# A minibinder against the UPF0310 protein PYRAB08750

A methionine in a loop, with a glycine beside it, offers a hydrophobic foothold in a site otherwise rich in charged and polar residues. It belongs to the target, the UPF0310 protein PYRAB08750 from Pyrococcus abyssi. All complexes here are computer models, and the binding outcomes are predictions drawn from them, not measurements.

Target sequence: MSYWLCITNRDNWKVVKEKNVWGVPRRHENTMKRVKPGDKLVFYVKQESRKGEVLEPMIVGIFEVVSEPYSDSTKIFKSHTPGETYPIRVKIRPIKIGEVKFKPLIPKLSFIKNKKKWSGHLMGKAMREIPEEDYKLIESLL

Starting minibinder, 64 residues: DNYSSEYISDVFMDLYHQVKRELENEGLGNISRKEFQKYFFKKADELMPEKVAKRLKKKFLKYQ

Predicted structure:
């Protein structure tokens, strides 16, 4: 069983919750191919700036993977990249939904080795594997 | 560490859009490329390891 951090924004988090599906761009297919039914997905939403407000990064949910990876180019996710549909997908089911501020967790998360430049562990990724100990910490706080 | 071109490109696009949205939120969405570069370089140094930030800046100077 593997544990994954899924890196998204608030618009696409709404799609994840509504459709019970996670998707990544085709260039990240090799990472998604490692995902198996029974794996856990922890959803992280990025810091966002809107209407004079800064929305903090948050952990927002834990889902279980319930399918093998499959291709589906139906446009359900939003992207700034024309034609991007996040077509490499898995079906999921919710385990816990909530909101936990991410920044206070950074000192305690073992996968974040550079605490000052913690964003470097997440930037450029749609998802990444995390250690079980980090998953258990996050699970306990939701 | 030896960072792939694909990884650097992914980080570049994430950072570019983050800076663009932050500036738009502050009413600075129509600034010059030269001014945008200042914010992009500052944010790259703030968020990324030195080796990655250096490659992001090099890519920015070639990006049109």

That methionine is the target's Met123, and the binder meets it with Val11 and Asp14 from helix 1 and Met48 from a loop. Helix 1 runs from the target's Arg27, past its His80, to its strand and turn around Ser49. Helix 2 lies against the target's Lys117 and Ser119. Each step mutates the best design so far, the incumbent, and is compared with it.

## Helix 1 along the target

Step 1 combines V11M and D14I, and the predicted loss is large. In the incumbent, both residues lie against the target's Met123, and the binder's Asp14 hydrogen bonds to the backbone of target Gly124. The mutant cannot be placed reliably. Isoleucine's side chain cannot form that bond, and methionine may crowd the site, but the two effects are not separated.

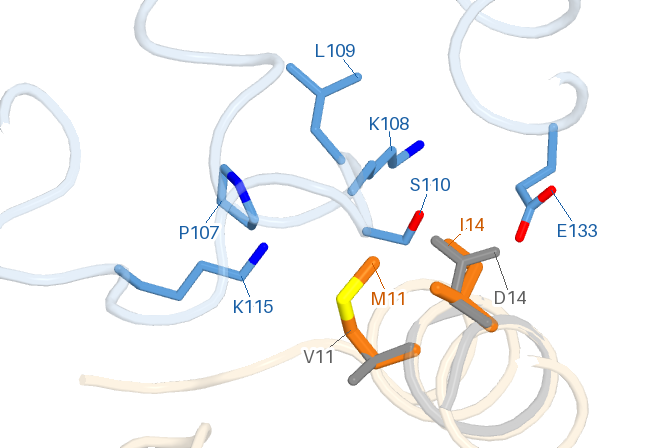
V11M and D14I, with the old binder overlaid on the new pose, old side chains gray, new ones orange, and target residues including Pro107, Lys108 and Leu109 blue. Each close-up shows one of several predicted models, with close polar atoms joined by dashes; the text goes by what most predictions agree on, which may be fewer bonds.

Step 2 makes V11A alone, which is predicted to diminish binding. Valine rests against the target's Met123, whereas alanine only grazes it and the neighboring Gly124. The binder's Tyr7 also loses its hydrogen bond to the backbone of target Gly120. New contacts, including a salt bridge from binder Asp14 to target Lys46, apparently cannot make up for the smaller hydrophobic surface.

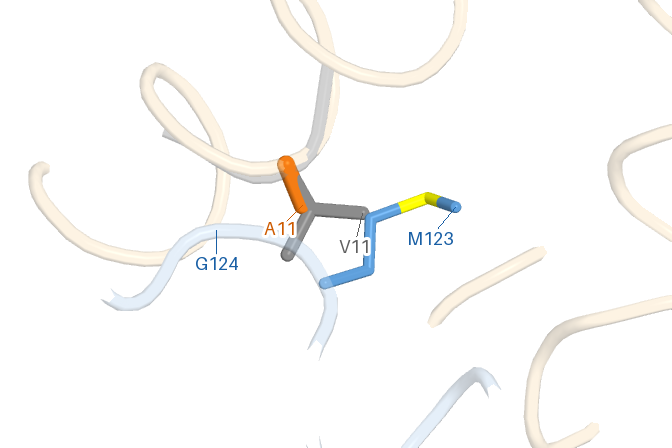
V11A beside the target's Met123 and Gly124.

With N25I in step 3, the modelled interface deteriorates sharply. Farther along helix 1, the binder's Asn25 sits against the target's Ser49 and Arg50 and hydrogen bonds to the backbone of its Lys51 and Gly52. Isoleucine keeps only faint contact, and binder Asp10 no longer lies snugly on target Arg27. A greasy, branched side chain probably suits this polar turn poorly. The starting design remains the incumbent.

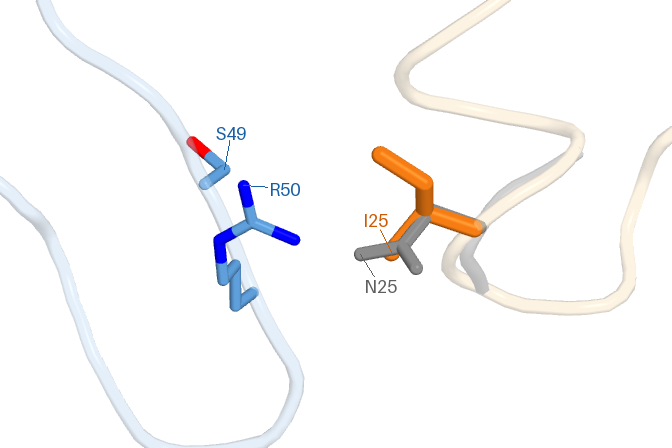
N25I near the target's Ser49 and Arg50, with the old binder overlaid on the new pose.

Step 4 pairs E6Q with A53S for a predicted gain. Near the start of helix 1, glutamate only brushes the target's Arg27, while glutamine settles against it. Binder position 53, in helix 3, has no lasting target contact either way. The closer fit is a plausible cause, though neither mutation is tested alone, and it shows that an opposite charge need not be an arginine's closest partner. Both mutations are carried forward.

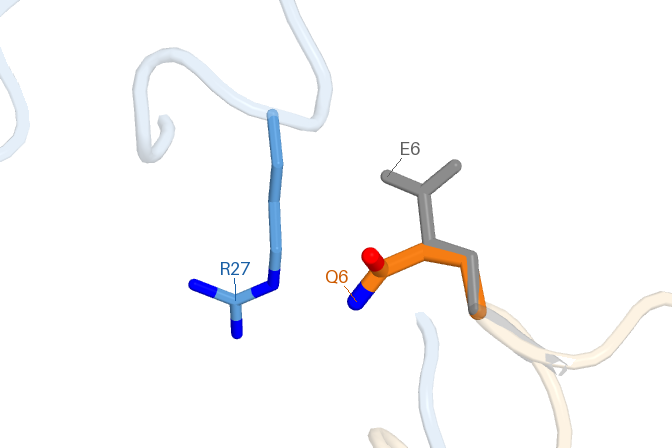
E6Q beside the target's Arg27.

Step 5 introduces S9R and R21Q, together predicted to boost binding. The binder's Arg21 has only glancing contact with the target's Ser49 and His80. The shorter glutamine fits against target Glu48 and Ser49 and hydrogen bonds to the latter's backbone, a natural role for an amide beside a strand. Binder position 9 makes no steady contact, though an indirect contribution remains possible. This design becomes the incumbent.

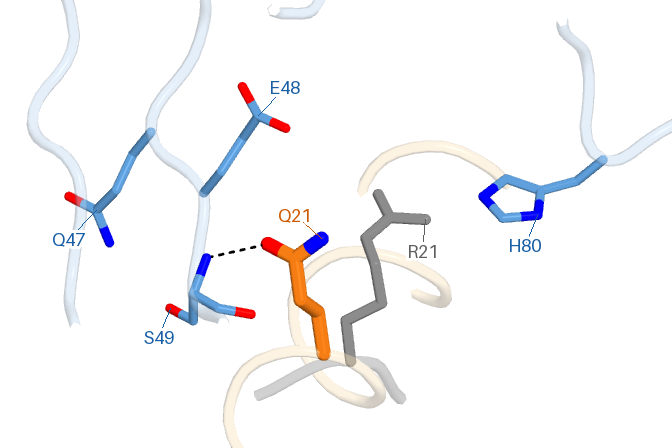
R21Q among the target's Gln47, Glu48, Ser49 and His80.

## The patch around the target's Met123

Step 6, L47M with K51E, leaves predicted binding essentially unchanged. In helix 2, methionine keeps leucine's contact with the target's Ser119 and reaches its Met123, while a main-chain hydrogen bond forms with target Gly120. Binder position 51, in helix 3, stays out of steady contact. The added contacts bring no evident benefit, and neither mutation is kept.

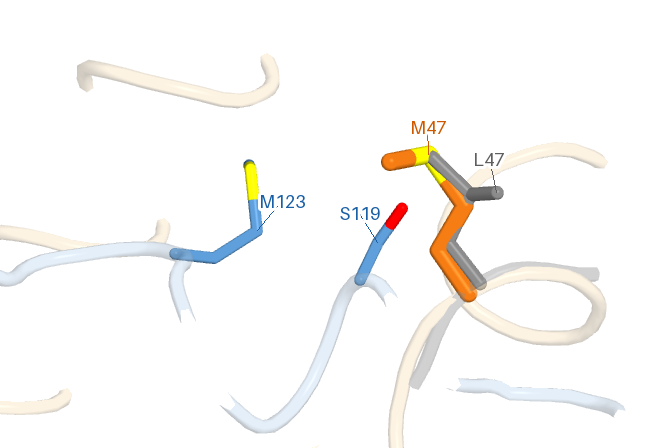
L47M beside the target's Ser119 and Met123.

Step 7 combines V11A and L47M, and the prediction is level with the incumbent, which stays. Alanine again loosens its hold on the target's Met123, while the new methionine reaches that residue and binder Tyr7 hydrogen bonds to its backbone. The binder's Leu15 and His17 lose contacts. Since V11A alone is a predicted loss in step 2, methionine may supply what alanine gives up, although the incumbent has also changed since then.

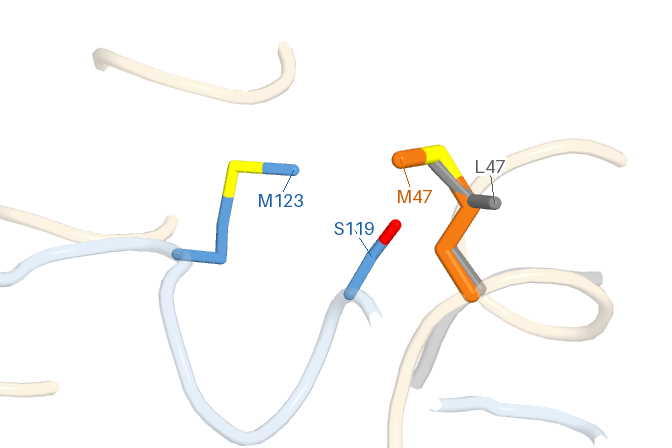
L47M with the target's Ser119 and Met123.

Step 8 brings D14Y and E46W, and the result is expected to be a far weaker binder. No dependable arrangement emerges for the complex. Tyrosine replaces the compact aspartate that bonds to the backbone of target Gly124, and tryptophan replaces a helix 2 glutamate that merely skims target Lys117. Bulk at the more engaged position 14 is the likelier trouble, but either mutation could contribute.

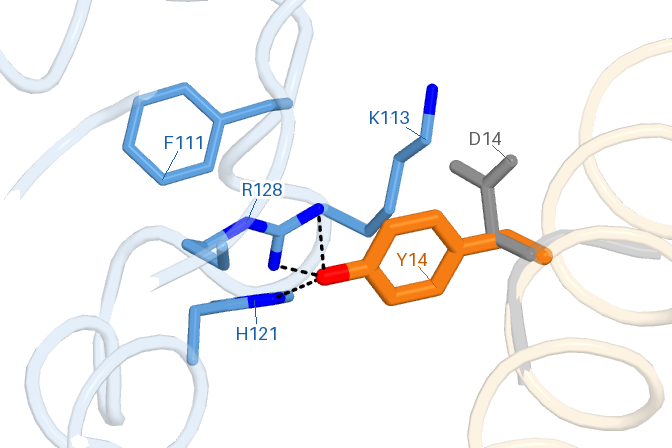
D14Y with the target's Phe111, Lys113, His121 and Arg128, the old binder overlaid on the new pose.

In step 9, P49D makes no appreciable difference to predicted binding. Proline and aspartate alike only graze the target's Lys117 from the binder's loop. A salt bridge appears between binder Asp1 and target Lys125, but such pairs at a chain end often add little. Proline is retained.

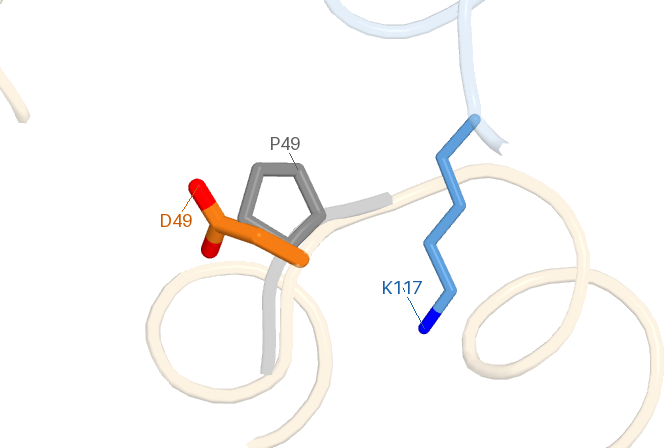
P49D near the target's Lys117.

V11F and P49Q, in step 10, are predicted to destabilize the complex severely. The binder has no trustworthy placement, so its new contacts cannot be read. Its position 49 has just tolerated another substitution, which points suspicion at phenylalanine: the ring may not fit where valine meets the target's Met123.

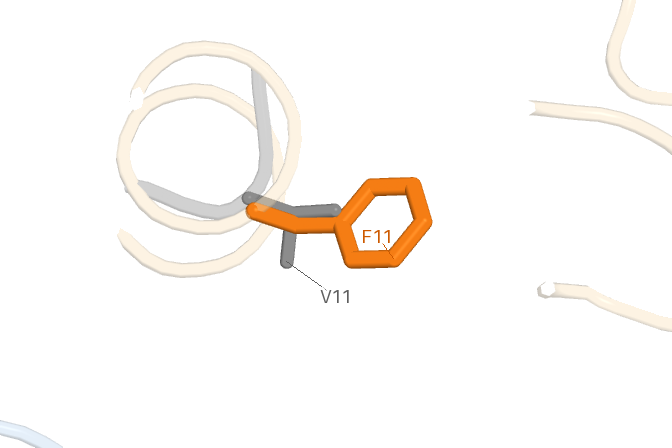
V11F with the old binder overlaid on the new pose and no target residue close enough to draw.

## Contacts with the target's backbone

Step 11 joins N25V to E50D and gives a predicted loss. The incumbent's Asn25 hydrogen bonds to the target backbone from Arg50 through Glu53. Valine stays against this turn but offers it no polar group, and binder Leu15 loses contact with target Met123. In helix 3, the new Asp50 turns a faint contact with target Lys117 into a salt bridge, apparently too little to offset a branched hydrophobe at the turn.

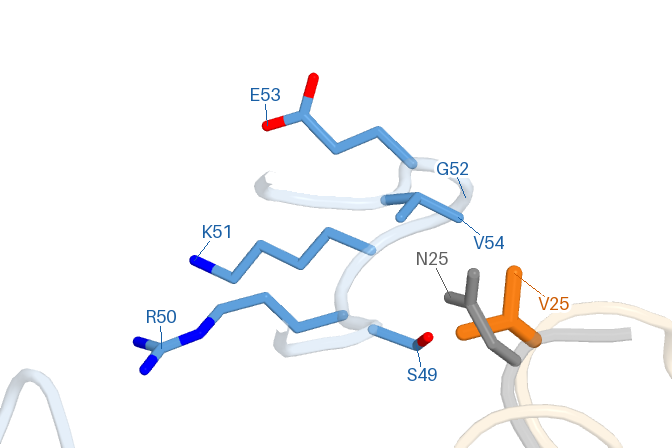
N25V beside the target's segment from Ser49 to Val54.

Step 12 makes Y7D and D14L, with a large predicted loss. The binder's Tyr7 has only light contact with target Gly120, Met123 and Lys125 in the incumbent, and the mutant's position is uncertain. Leucine is close to aspartate in shape, but its side chain cannot bond to the backbone of target Gly124. Each replacement of binder Asp14 fares badly, which suggests that bond matters, although each has a companion mutation.

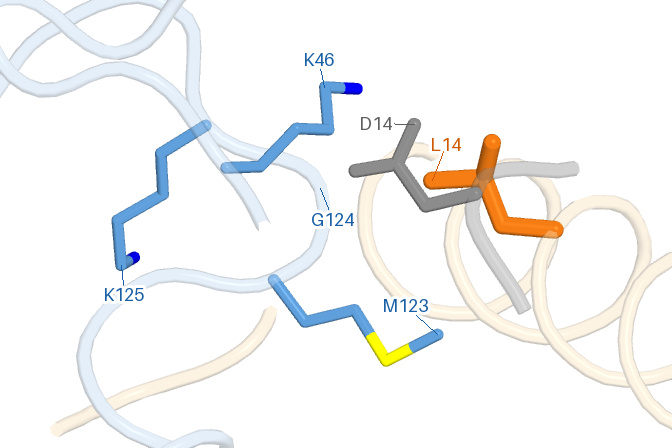
D14L among the target's Lys46, Met123, Gly124 and Lys125.

Step 13 couples N25V with P49E, and the modelled interface deteriorates greatly. Valine again replaces the asparagine at the target's turn, and this time no reliable complex results. The binder's Pro49 only skims target Lys117, so the contacts do not explain why the setback exceeds that of step 11.

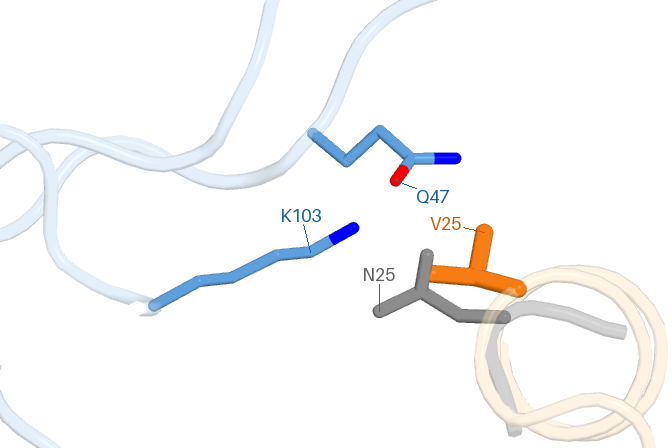
N25V with the target's Gln47 and Lys103, the old binder overlaid on the new pose.

Step 14, Q21E, is predicted to stabilize the complex slightly. Glutamate preserves glutamine's fit against the target's Glu48 and Ser49, along with the bond to the Ser49 backbone. It also puts a negative charge near that of Glu48, normally a drawback, so the contacts leave the small gain unexplained. The mutation joins the incumbent.

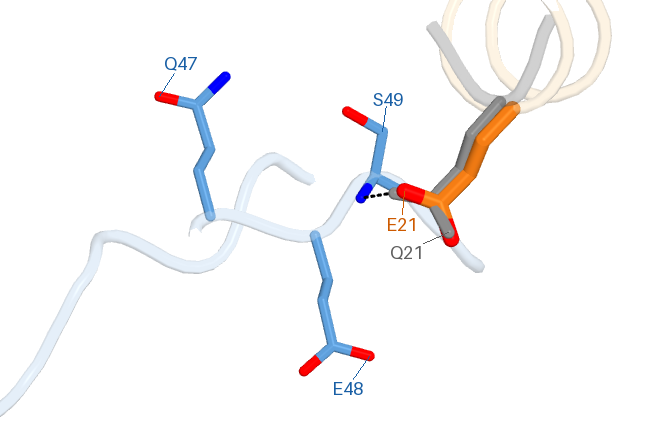
Q21E beside the target's Gln47, Glu48 and Ser49.

Step 15 applies Q18F and E21Q, and predicted binding holds about steady. On helix 1, phenylalanine leans on the target's Gln47, which the binder's Gln18 only brushes, while position 21 keeps its backbone bond and sheds the like-charge pairing. Binder Asp14 gains a salt bridge to target Lys46. These additions may offset undoing step 14, but the incumbent stands.

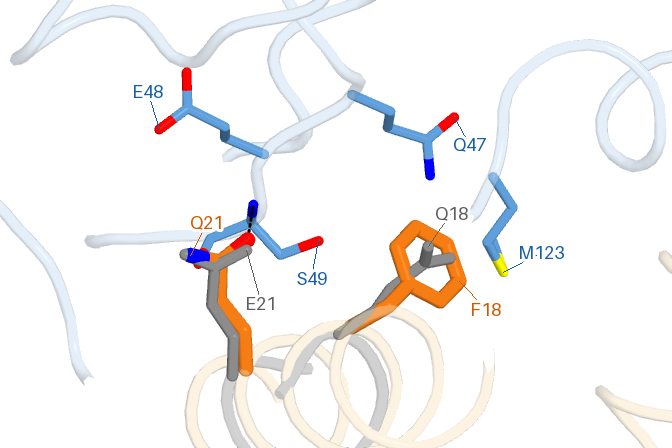
Q18F and E21Q with the target's Gln47, Glu48, Ser49 and Met123.

N25S, in step 16, yields neither a predicted gain nor a loss. Serine stays against the target's Ser49 and Arg50 but lacks asparagine's hydrogen bonds to the turn. Those bonds therefore seem dispensable, and the trouble with isoleucine and valine more likely lies in their branched, nonpolar character. The incumbent keeps Asn25.

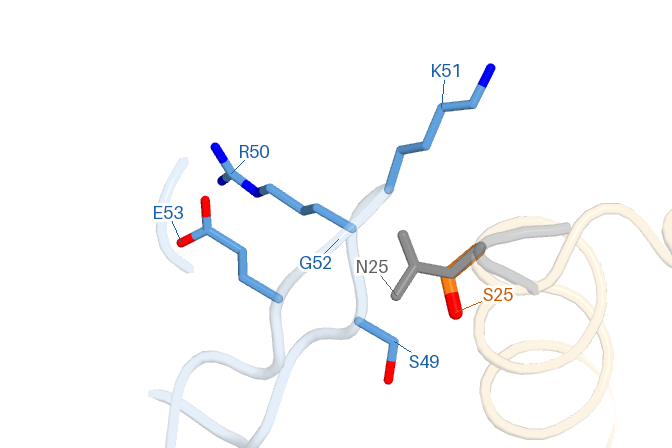
N25S beside the target's segment from Ser49 to Glu53.

## Helix 1 from the target's Ser49 to its Arg27

Step 17 combines V11A with E21Q, giving what is expected to be a weaker binder. Alanine again has little contact with the target's Met123, and binder position 47 is leucine here, unlike in step 7. Glutamine keeps the bond to target Ser49 but reverses a slight predicted gain. New hydrogen bonds from the binder's Gln6 and Tyr7 to the target backbone do not appear to compensate.

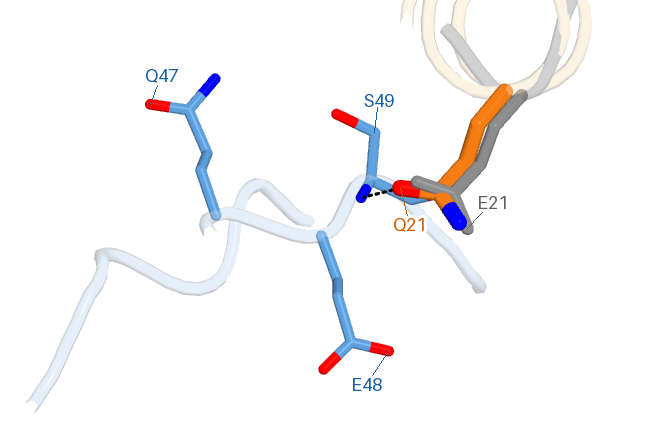
E21Q beside the target's Gln47, Glu48 and Ser49.

In step 18, Q6E and H17N are predicted to diminish binding. Glutamate slips back to marginal contact with the target's Arg27, while asparagine, like histidine, lies against target His80. This mirrors step 4 and supports glutamine at binder position 6, though losing the histidine ring could also carry a cost.

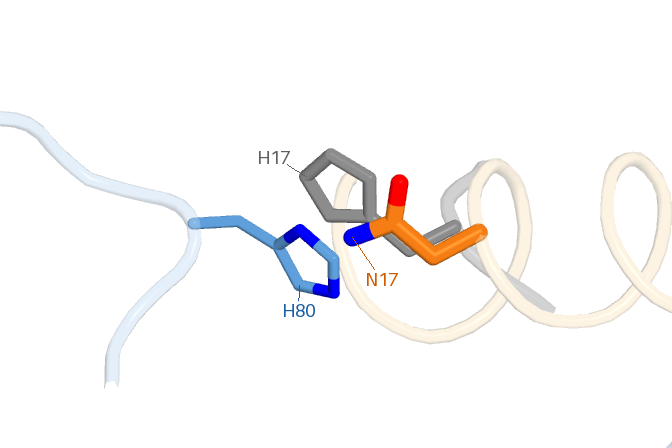
H17N beside the target's His80.

Step 19 introduces D10H and E22Q, and the predicted loss is steep. The binder's Asp10 forms a salt bridge with target Arg27 and also touches target Gly124. Histidine still contacts and hydrogen bonds to the arginine, but gives up the charge pair and the glycine contact. Binder position 22 is peripheral before and after, so the missing salt bridge is the more plausible cause, although it is not isolated.

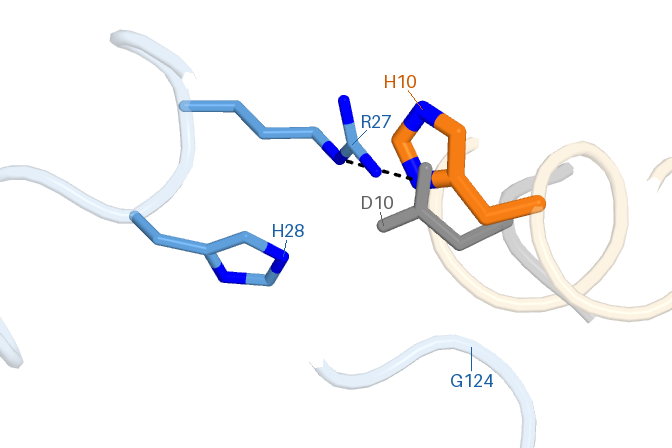
D10H among the target's Arg27, His28 and Gly124.

## The whole interface

The best design is the incumbent from step 14. It carries E6Q, S9R, R21E and A53S, and is expected to be a far stronger binder than the starting design.

Final sequence: DNYSSQYIRDVFMDLYHQVKEELENEGLGNISRKEFQKYFFKKADELMPEKVSKRLKKKFLKYQ

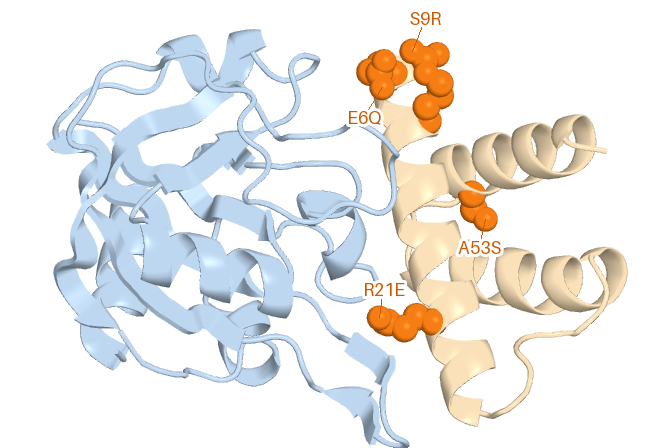
The final complex, with the target pale blue, the binder pale orange, and side chains that differ from the start as orange spheres.

The predictions favor a binder that covers the target's Met123 with modestly sized hydrophobic groups and meets its surroundings with polar ones. On helix 1, that means valine at position 11, aspartate at 14 for the backbone of target Gly124, and aspartate at 10 for target Arg27. Glutamine at 6 appears to suit the same arginine, and glutamate or glutamine at 21 reaches the backbone of target Ser49, with glutamate slightly ahead. Position 25 does best with a small polar residue, asparagine or serine. The binder's Tyr7, His17, Asp45, Leu47 and Met48 complete the modelled interface, though their individual worth is not established.

The predictions disfavor branched hydrophobes at binder position 25, and alanine at 11 except alongside methionine at 47. On the evidence of paired mutations, they also disfavor larger side chains at 11, hydrophobic or aromatic ones at 14, and histidine at 10.